The starting design was a 115-residue nanobody modelled against a largely helical face of FliS, a flagellar protein from Bacillaceae. All structures and changes in binding described here were computed from predicted interfaces, not measured.

Target sequence: MDFLTEELLYQKTSQQLTAMLYEKAILNIEESIEHIHNKDFYTANENLKNTSDILHRLGVGLKYEAGVIAEQLDTIYNYVAERVVEGNMKKDITILQDAHRVLTEISAAWNKVMSEEVAQKRPSVHRKLSSYERQISTTTL

Starting nanobody: QLQLVESGGGLVQAGGSMRLSCAASRNFSIILMGWHRQAPGKQRELVAKIFFGLPFYADSVKGRFTISRDNTKNTVYLQMNSLKVEDTAVYYCAAAGFLDSSFYWGQGTQVTVSS

Structure prediction before any mutation:
Amino acid sequence: MDFLTEELLYQKTSQQLTAMLYEKAILNIEESIEHIHNKDFYTANENLKNTSDILHRLGVGLKYEAGVIAEQLDTIYNYVAERVVEGNMKKDITILQDAHRVLTEISAAWNKVMSEEVAQKRPSVHRKLSSYERQISTTTL
Amino acid sequence: QLQLVESGGGLVQAGGSMRLSCAASRNFSIILMGWHRQAPGKQRELVAKIFFGLPFYADSVKGRFTISRDNTKNTVYLQMNSLKVEDTAVYYCAAAGFLDSSFYWGQGTQVTVSS
């Protein structure tokens, strides 16, 4: 999580933080595939460990979010995490490409929903941090 | 205002096949689609769901039923093979998107499997 300072995490909405975590996880998988191709297994392992941490944080935070699909998202995050672990253990690019595809589809769908929320019904009256946001943001009290 | 319309139900002999369809009136914000069923005197139960191209099945239908989704037609399908009398139920289409607090439900379609 060194790519996000605690102050930056605190200042962003949970929706923006989720989008940034998807982007970082996707990038880490892409870089790991390149490093495996070049036989830099140490660097690939570090990228994929960071990816696993991001997926864990997404899963833990999302379980506290309202919505009927939260359980299904958690199931998919666990699927992706298992593919990342297996791909890393075997240094198997094909397995990592499957994880990358699924996570990319989730990220694209998330970004589409967020742009639609902004365009159609963005209530600004009160915005409180969900428990998900509290899990990934800096505690100040 | 999201409407789900099921079709394809009816009567079929045991061992036969049937395909259910469910069309959504709009596609934006719909991320999860699936099928539940309710047999007479029983609680509604999950049959299958599809989420980002990944299918999930109840154990009782695994290997016999296949769920798929055509995003261009806003339609989810349930292919039911090797049907058994215990598959007799009203089948309901369900859908939800990110941050939805509840599922949207279709009105149901009857599937009857005769021996």
């Amino acid at each position: 999580m060194d790519f996000l300072t605690e102050e930056l995490l605190y200042q962003k909405t949970s929706q923006q933080l989720t989008a940034m975590l998807y982007e970082k996880a996707i990038l880490n998988i892409e870089e790991s595939i390149e490093h495996i191709h070049n036989k830099d297994f140490y660097t690939a392992n570090e990228n994929l460990k960071n990816t696993s941490d991001i997926l864990h944080r997404l899963g833990v935070g999302l379980k506290y979010e309202a919505g009927v699909i939260a359980e299904q998202l958690d199931t998919i995050y666990n699927y992706v995490a298992e593919r990342v672990v297996e791909g890393n253990m075997k240094k198997d690019i094909t397995i990592l490409q499957d994880a990358h595809r699924v996570l990319t589809e989730i990220s694209a769908a998330w970004n589409k929903v967020m742009s639609e929320e902004v365009a159609q019904k963005r209530p600004s009256v009160h915005r409180k941090l969900s428990s998900y946001e509290r899990q990934i943001s800096t505690t100040t009290l | 205002q999201l409407q789900l319309v099921e079709s394809g139900g009816g009567l079929v002999q045991a061992g036969g096949s049937m395909r259910l369809s469910c069309a959504a009136s709009r596609n934006f914000s719909i991320i999860l689609m699936g099928w539940h069923r309710q047999a007479p005197g029983k609680q509604r139960e999950l049959v299958a769901k599809i989420f980002f191209g990944l299918p999930f099945y109840a154990d009782s239908v695994k290997g016999r039923f296949t769920i798929s989704r055509d995003n261009t037609k806003n339609t989810v399908y349930l292919q039911m093979n090797s049907l058994k009398v215990e598959d007799t139920a009203v089948y309901y289409c369900a859908a939800a998107g990110f941050l939805d607090s509840s599922f949207y439900w279709g009105q149901g379609t009857q599937v009857t499997v005769s021996s």

Residues are numbered sequentially along each chain, not by an antibody scheme. The nanobody's CDR2 laid F51, F52, L54 and F56 across a mostly nonpolar surface around target I76, with its K49 against target Q72. In CDR1, I31 and L32 met target I69, and S29 hydrogen-bonded to target E116. CDR3 set F98 beside target W110, while its D100 and F103 met target V68. Each step mutated the running best, initially this design.

The first step, F51->S in CDR2, was predicted to weaken binding. The phenylalanine had rested on target I69, Q72, L73 and I76, whereas the serine variant could not be placed with confidence. A small polar side chain probably covered this mostly nonpolar patch poorly.

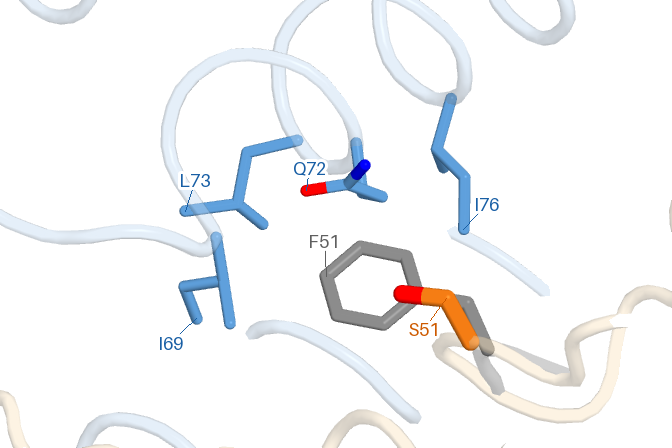
F51->S overlaid on the earlier pose near target I69, Q72, L73 and I76, with the old side chain gray, the new one orange and target residues blue. Here and below, any dashes link polar atoms that lie close in one sampled model; some don't hold up in repeat predictions, and the text doesn't count them.

The second step combined F56->R in CDR2 with L99->V and D100->G in CDR3, and came out behind in the prediction. F56 had lain on target T75, L99 had only grazed the surface, and D100 had shared a backbone hydrogen bond with target V68. No reliable pose emerged. Lost aromatic packing or a looser CDR3 could have been responsible, but the mutations were not separated.

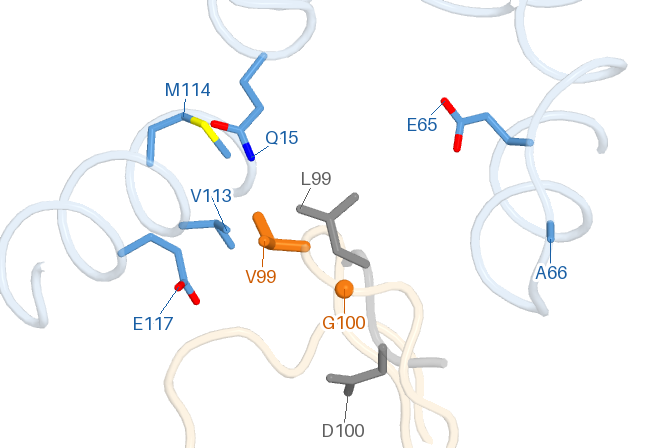
L99->V and D100->G with target Q15, E65, A66, V113, M114 and E117.

With F52->M in CDR2, predicted binding was weaker. The ring had bridged two target helices, touching I76 on one and E105, I106 and A109 on the other. The variant's placement was uncertain. Methionine is also nonpolar, so its shape or flexibility may have been the difficulty.

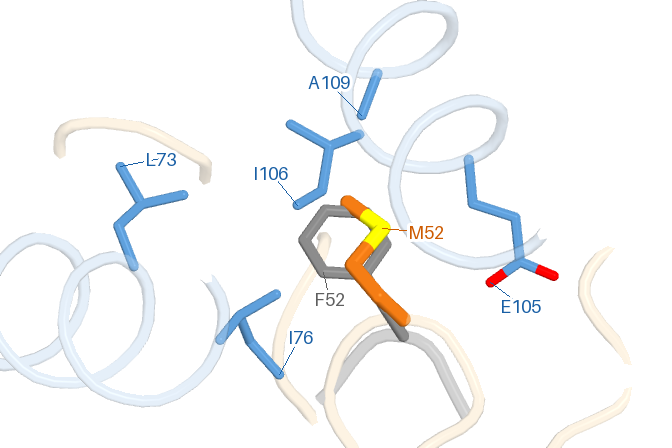
F52->M beside target L73, I76, E105, I106 and A109.

F98->V in CDR3 was predicted to weaken binding. F98 had occupied a hydrophobic site formed by target I69, L73, A109, W110 and V113, and no dependable arrangement was found with valine. Its short, branched side chain probably could not span the site.

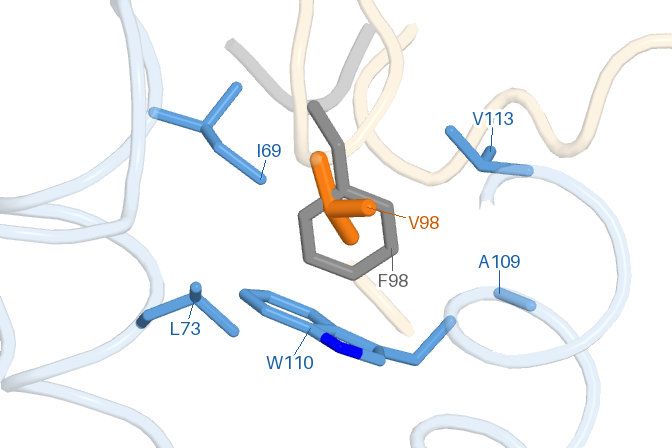
F98->V among target I69, L73, A109, W110 and V113.

The fifth step, F28->R in CDR1, came out behind in the prediction. F28 had made no consistent contact with the target, and the arginine variant had no trustworthy pose, so the contacts did not explain the result.

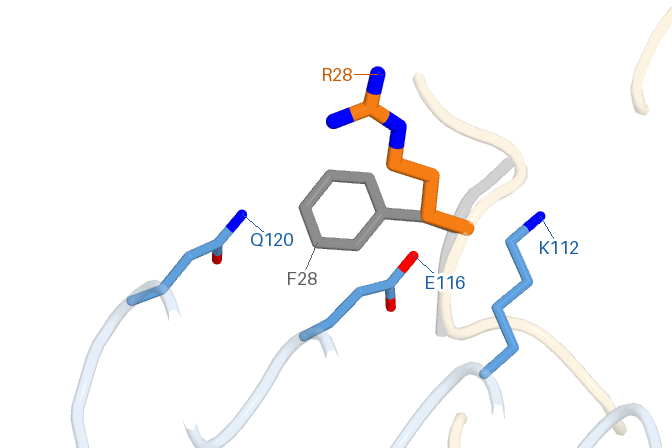
F28->R overlaid on the earlier pose near target K112, E116 and Q120.

After F98->P, predicted binding was weaker. The mutation removed the ring from the hydrophobic site around target W110 and left the complex poorly defined. Like valine, proline probably lacked the reach, and it may also have constrained the CDR3 backbone.

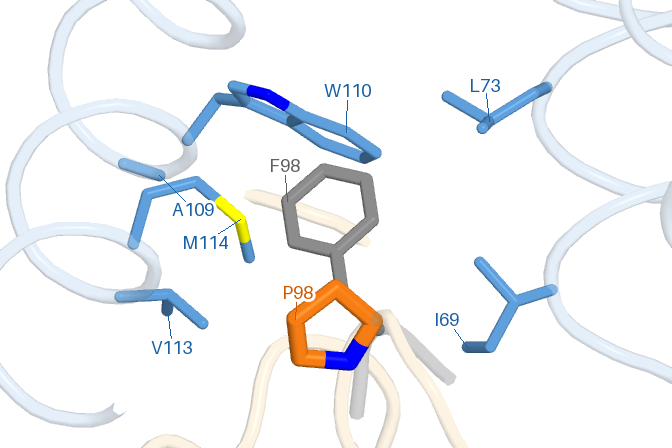
F98->P among target I69, L73, A109, W110, V113 and M114.

F51->L was predicted to strengthen binding, and this variant replaced the start as the running best. Leucine kept the contacts with target Q72 and I76 but gave up those with I69 and L73. Set beside serine, it suggested that the position needed nonpolar bulk, and that leucine fitted more comfortably than a ring despite touching less.

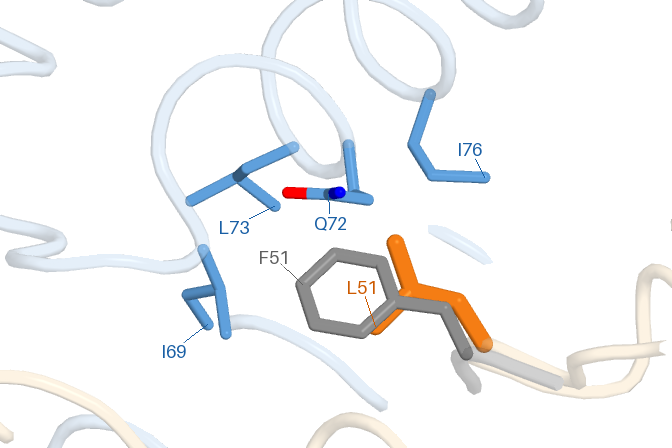
F51->L beside target I69, Q72, L73 and I76.

The eighth step, F52->N, came out far behind in the prediction. The packing against target I76, E105, I106 and A109 gave way to a complex that could not be modelled confidently. Burying an amide is costly without hydrogen-bond partners, which may explain why the loss was so large.

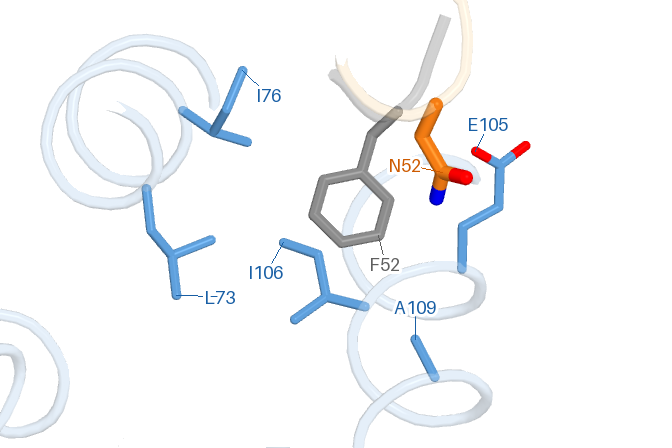
F52->N overlaid on the earlier pose near target L73, I76, E105, I106 and A109.

Together, S29->G in CDR1 and F52->L and L54->V in CDR2 left predicted binding about the same and were not kept. S29 by then only brushed the target, as did the glycine. L52 retained target I76, E105 and I106 but lost A109, and V54 still met target I76 and Y79. Elsewhere, binder K49 gained a hydrogen bond to target Q72, binder L51 and L99 reached target T75 and V113 respectively, and binder L32 left target I69. Gains and losses may have cancelled.

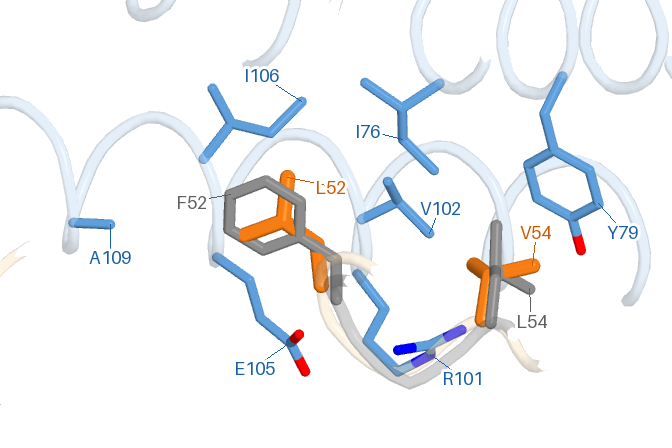
F52->L and L54->V with target I76, Y79, R101, V102, E105, I106 and A109.

A96->G in CDR3 came out about level in the prediction, and the running best stood. Alanine had skimmed target V68 and I69, and glycine skimmed only I69. Binder L99 picked up target V113 while binder L32 lost target I69. The methyl group seemed to matter little in this setting.

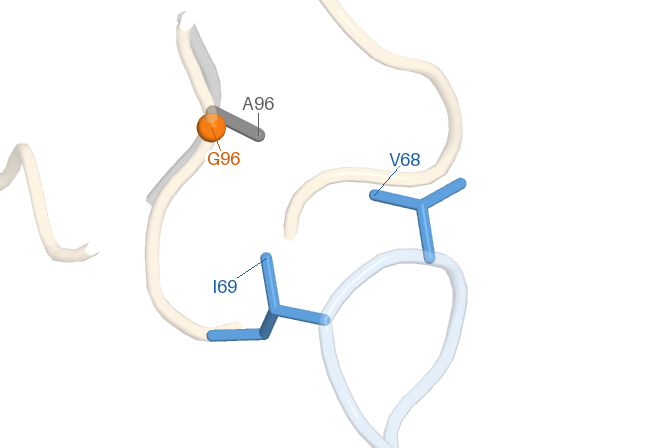
A96->G beside target V68 and I69.

The eleventh step joined F52->L, A96->G and D100->S, and predicted binding was weaker. F52 had packed between the target helices and D100 had bonded to the backbone of target V68, but the variant's contacts could not be established. D100->S was the only untried mutation, yet serine can make the same backbone bond, and the combination itself may have unsettled the loops.

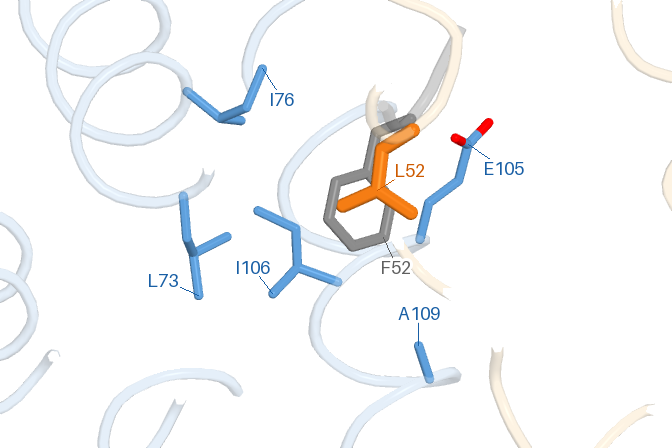
F52->L overlaid on the earlier pose near target L73, I76, E105, I106 and A109.

S29->G, G53->S and L54->V came out far ahead in the prediction, and all three joined L51 in the running best. In CDR2, G53 had lacked a stable contact, whereas S53 hydrogen-bonded to target R101 and E105 and also bonded to E105 through its backbone. V54 added target V102 to I76 and Y79, and G29 merely grazed target V113. Binder I31 reached target L73, binder L51 reached target T75, and binder K49 bonded to target Q72. Binder L32 lost target I69, and D100 lost its backbone bond to target V68. Because the other two mutations had appeared in the neutral ninth step, a hydroxyl pairing with charged target residues was a plausible source of the gain, although no variant isolated it.

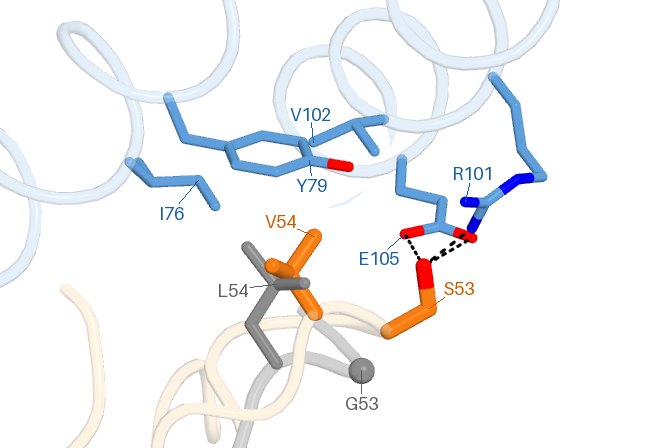
L54->V and G53->S with target I76, Y79, R101, V102 and E105.

L32->N in CDR1 was predicted to weaken binding. Asparagine lay against target Q72 as leucine had, but binder I31 lost target I69 and L73, and binder K49 lost its bond to Q72. Although binder F52 regained target A109, the polar replacement appeared to disturb its neighbours.

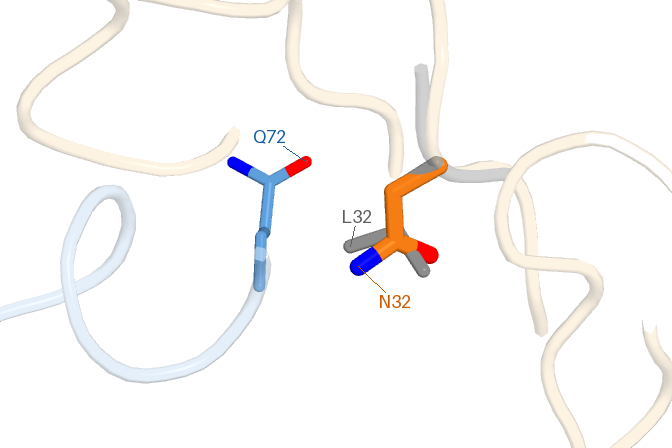
L32->N beside target Q72.

With S53->Y, predicted binding was weaker. Tyrosine lay along target R101, V102 and E105 and hydrogen-bonded to the side chain and backbone of target D98, but the serine's bonds were gone. Binder I31, F52 and V54 lost target L73, I76 and V102 respectively, while binder F52 gained target A109 and L99 gained target V125. The bulky ring probably shifted CDR2, at a cost its new contacts did not repay.

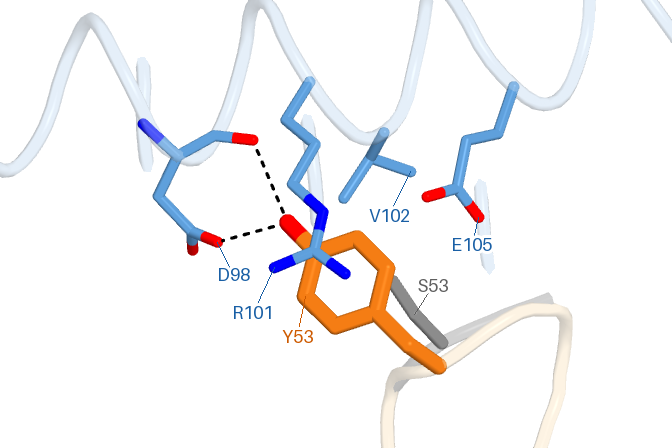
S53->Y with target D98, R101, V102 and E105.

The fifteenth step, F52->L with F98->L and F103->L, came out behind in the prediction. L52 and L103 kept the rings' partners, while L98 held target L73, W110 and V113 but lost A109. Binder I31 and V54 slipped off target L73 and I76 respectively, and binder L99 gained target V125. The smaller side chains may have filled the interface less fully, though none could be blamed alone.

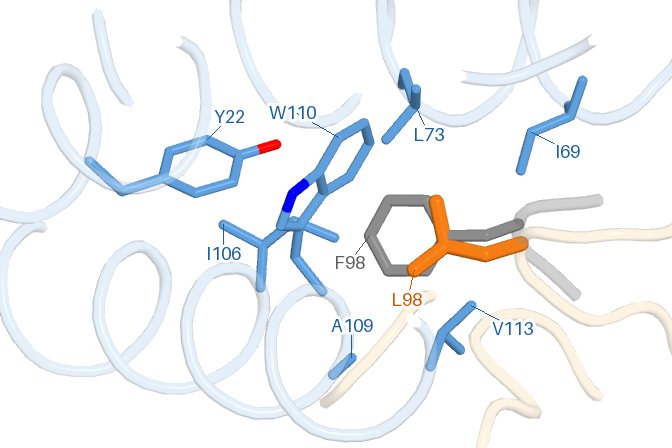
F98->L among target Y22, I69, L73, I106, A109, W110 and V113.

A96->G, now made on the design carrying G29, S53 and V54, was predicted to strengthen binding and was carried forward. As before, a light touch on target V68 and I69 shrank to I69 alone. This time, however, binder F103 extended its packing from target V68 to I69 and Q72. Removing the methyl group may have let CDR3 settle closer in a way the earlier background had not allowed.

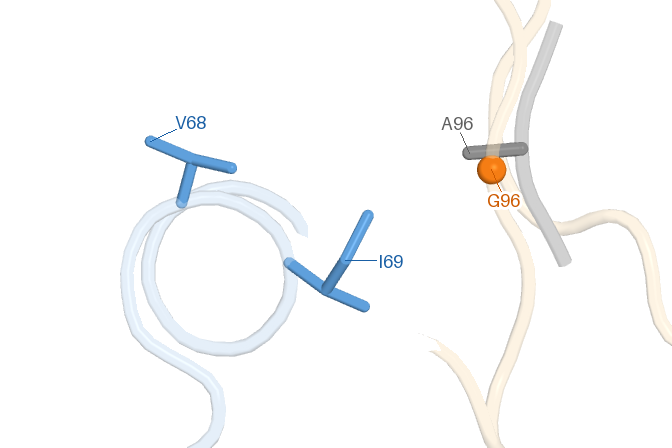
A96->G with target V68 and I69.

L51->N made predicted binding far weaker. Leucine had covered target Q72, T75 and I76, and the asparagine variant yielded no credible pose. The two side chains are similar in size, so polarity was the likely cause, in keeping with the serine result.

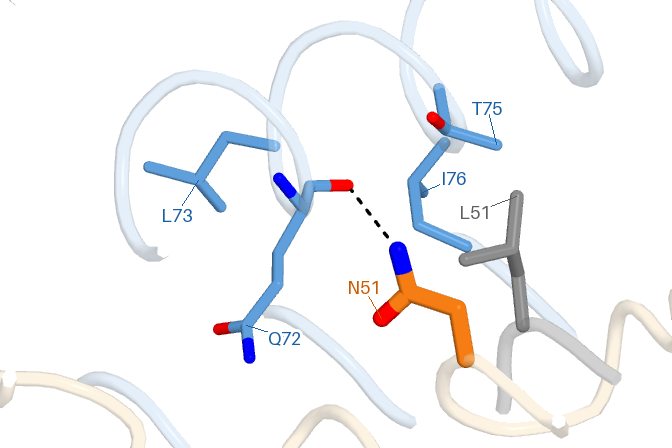
L51->N beside target Q72, L73, T75 and I76.

The best design overall came from the sixteenth step and carried S29->G, F51->L, G53->S, L54->V and A96->G. Its interface was modelled with confidence, and its predicted binding was far stronger than that of the start.

Final nanobody: QLQLVESGGGLVQAGGSMRLSCAASRNFGIILMGWHRQAPGKQRELVAKILFSVPFYADSVKGRFTISRDNTKNTVYLQMNSLKVEDTAVYYCAAGGFLDSSFYWGQGTQVTVSS

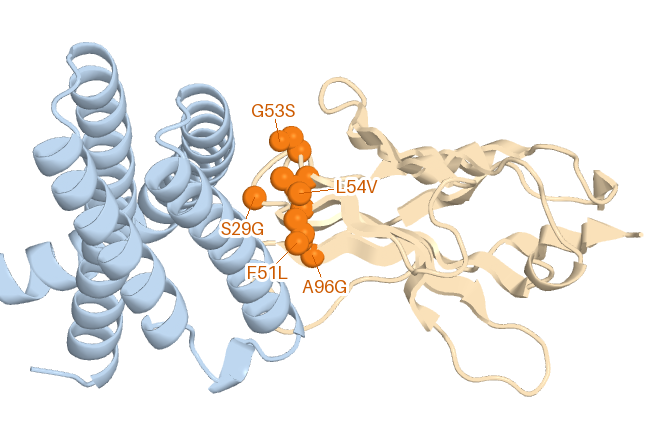
The final complex, with the target pale blue, the binder pale orange and the side chains that differ from the start as orange spheres.

Overall, the predictions favored nonpolar cover over the target helices, with hydrogen bonds alongside. The core was binder L51 on target Q72, T75 and I76, binder F52 between target I76 and I106, and binder F98 against target L73, A109, W110 and V113. Leucine was preferred at 51 and phenylalanine at 98, and nothing tried bettered phenylalanine at 52. Around them, the binder's F28, I31, L32, V54, F56, L99 and F103 supplied further packing, with F28 ending up against target K112 and E116. The favored polar contacts ran from binder K49 to target Q72, and from a small serine at 53 to target R101 and E105. Glycine at 96 helped only once G29, S53 and V54 were present. The predictions disfavored polar side chains at binder positions 32, 51 and 52, above all asparagine at the latter two, as well as methionine at 52, valine or proline at 98, tyrosine at 53 and arginine at 28.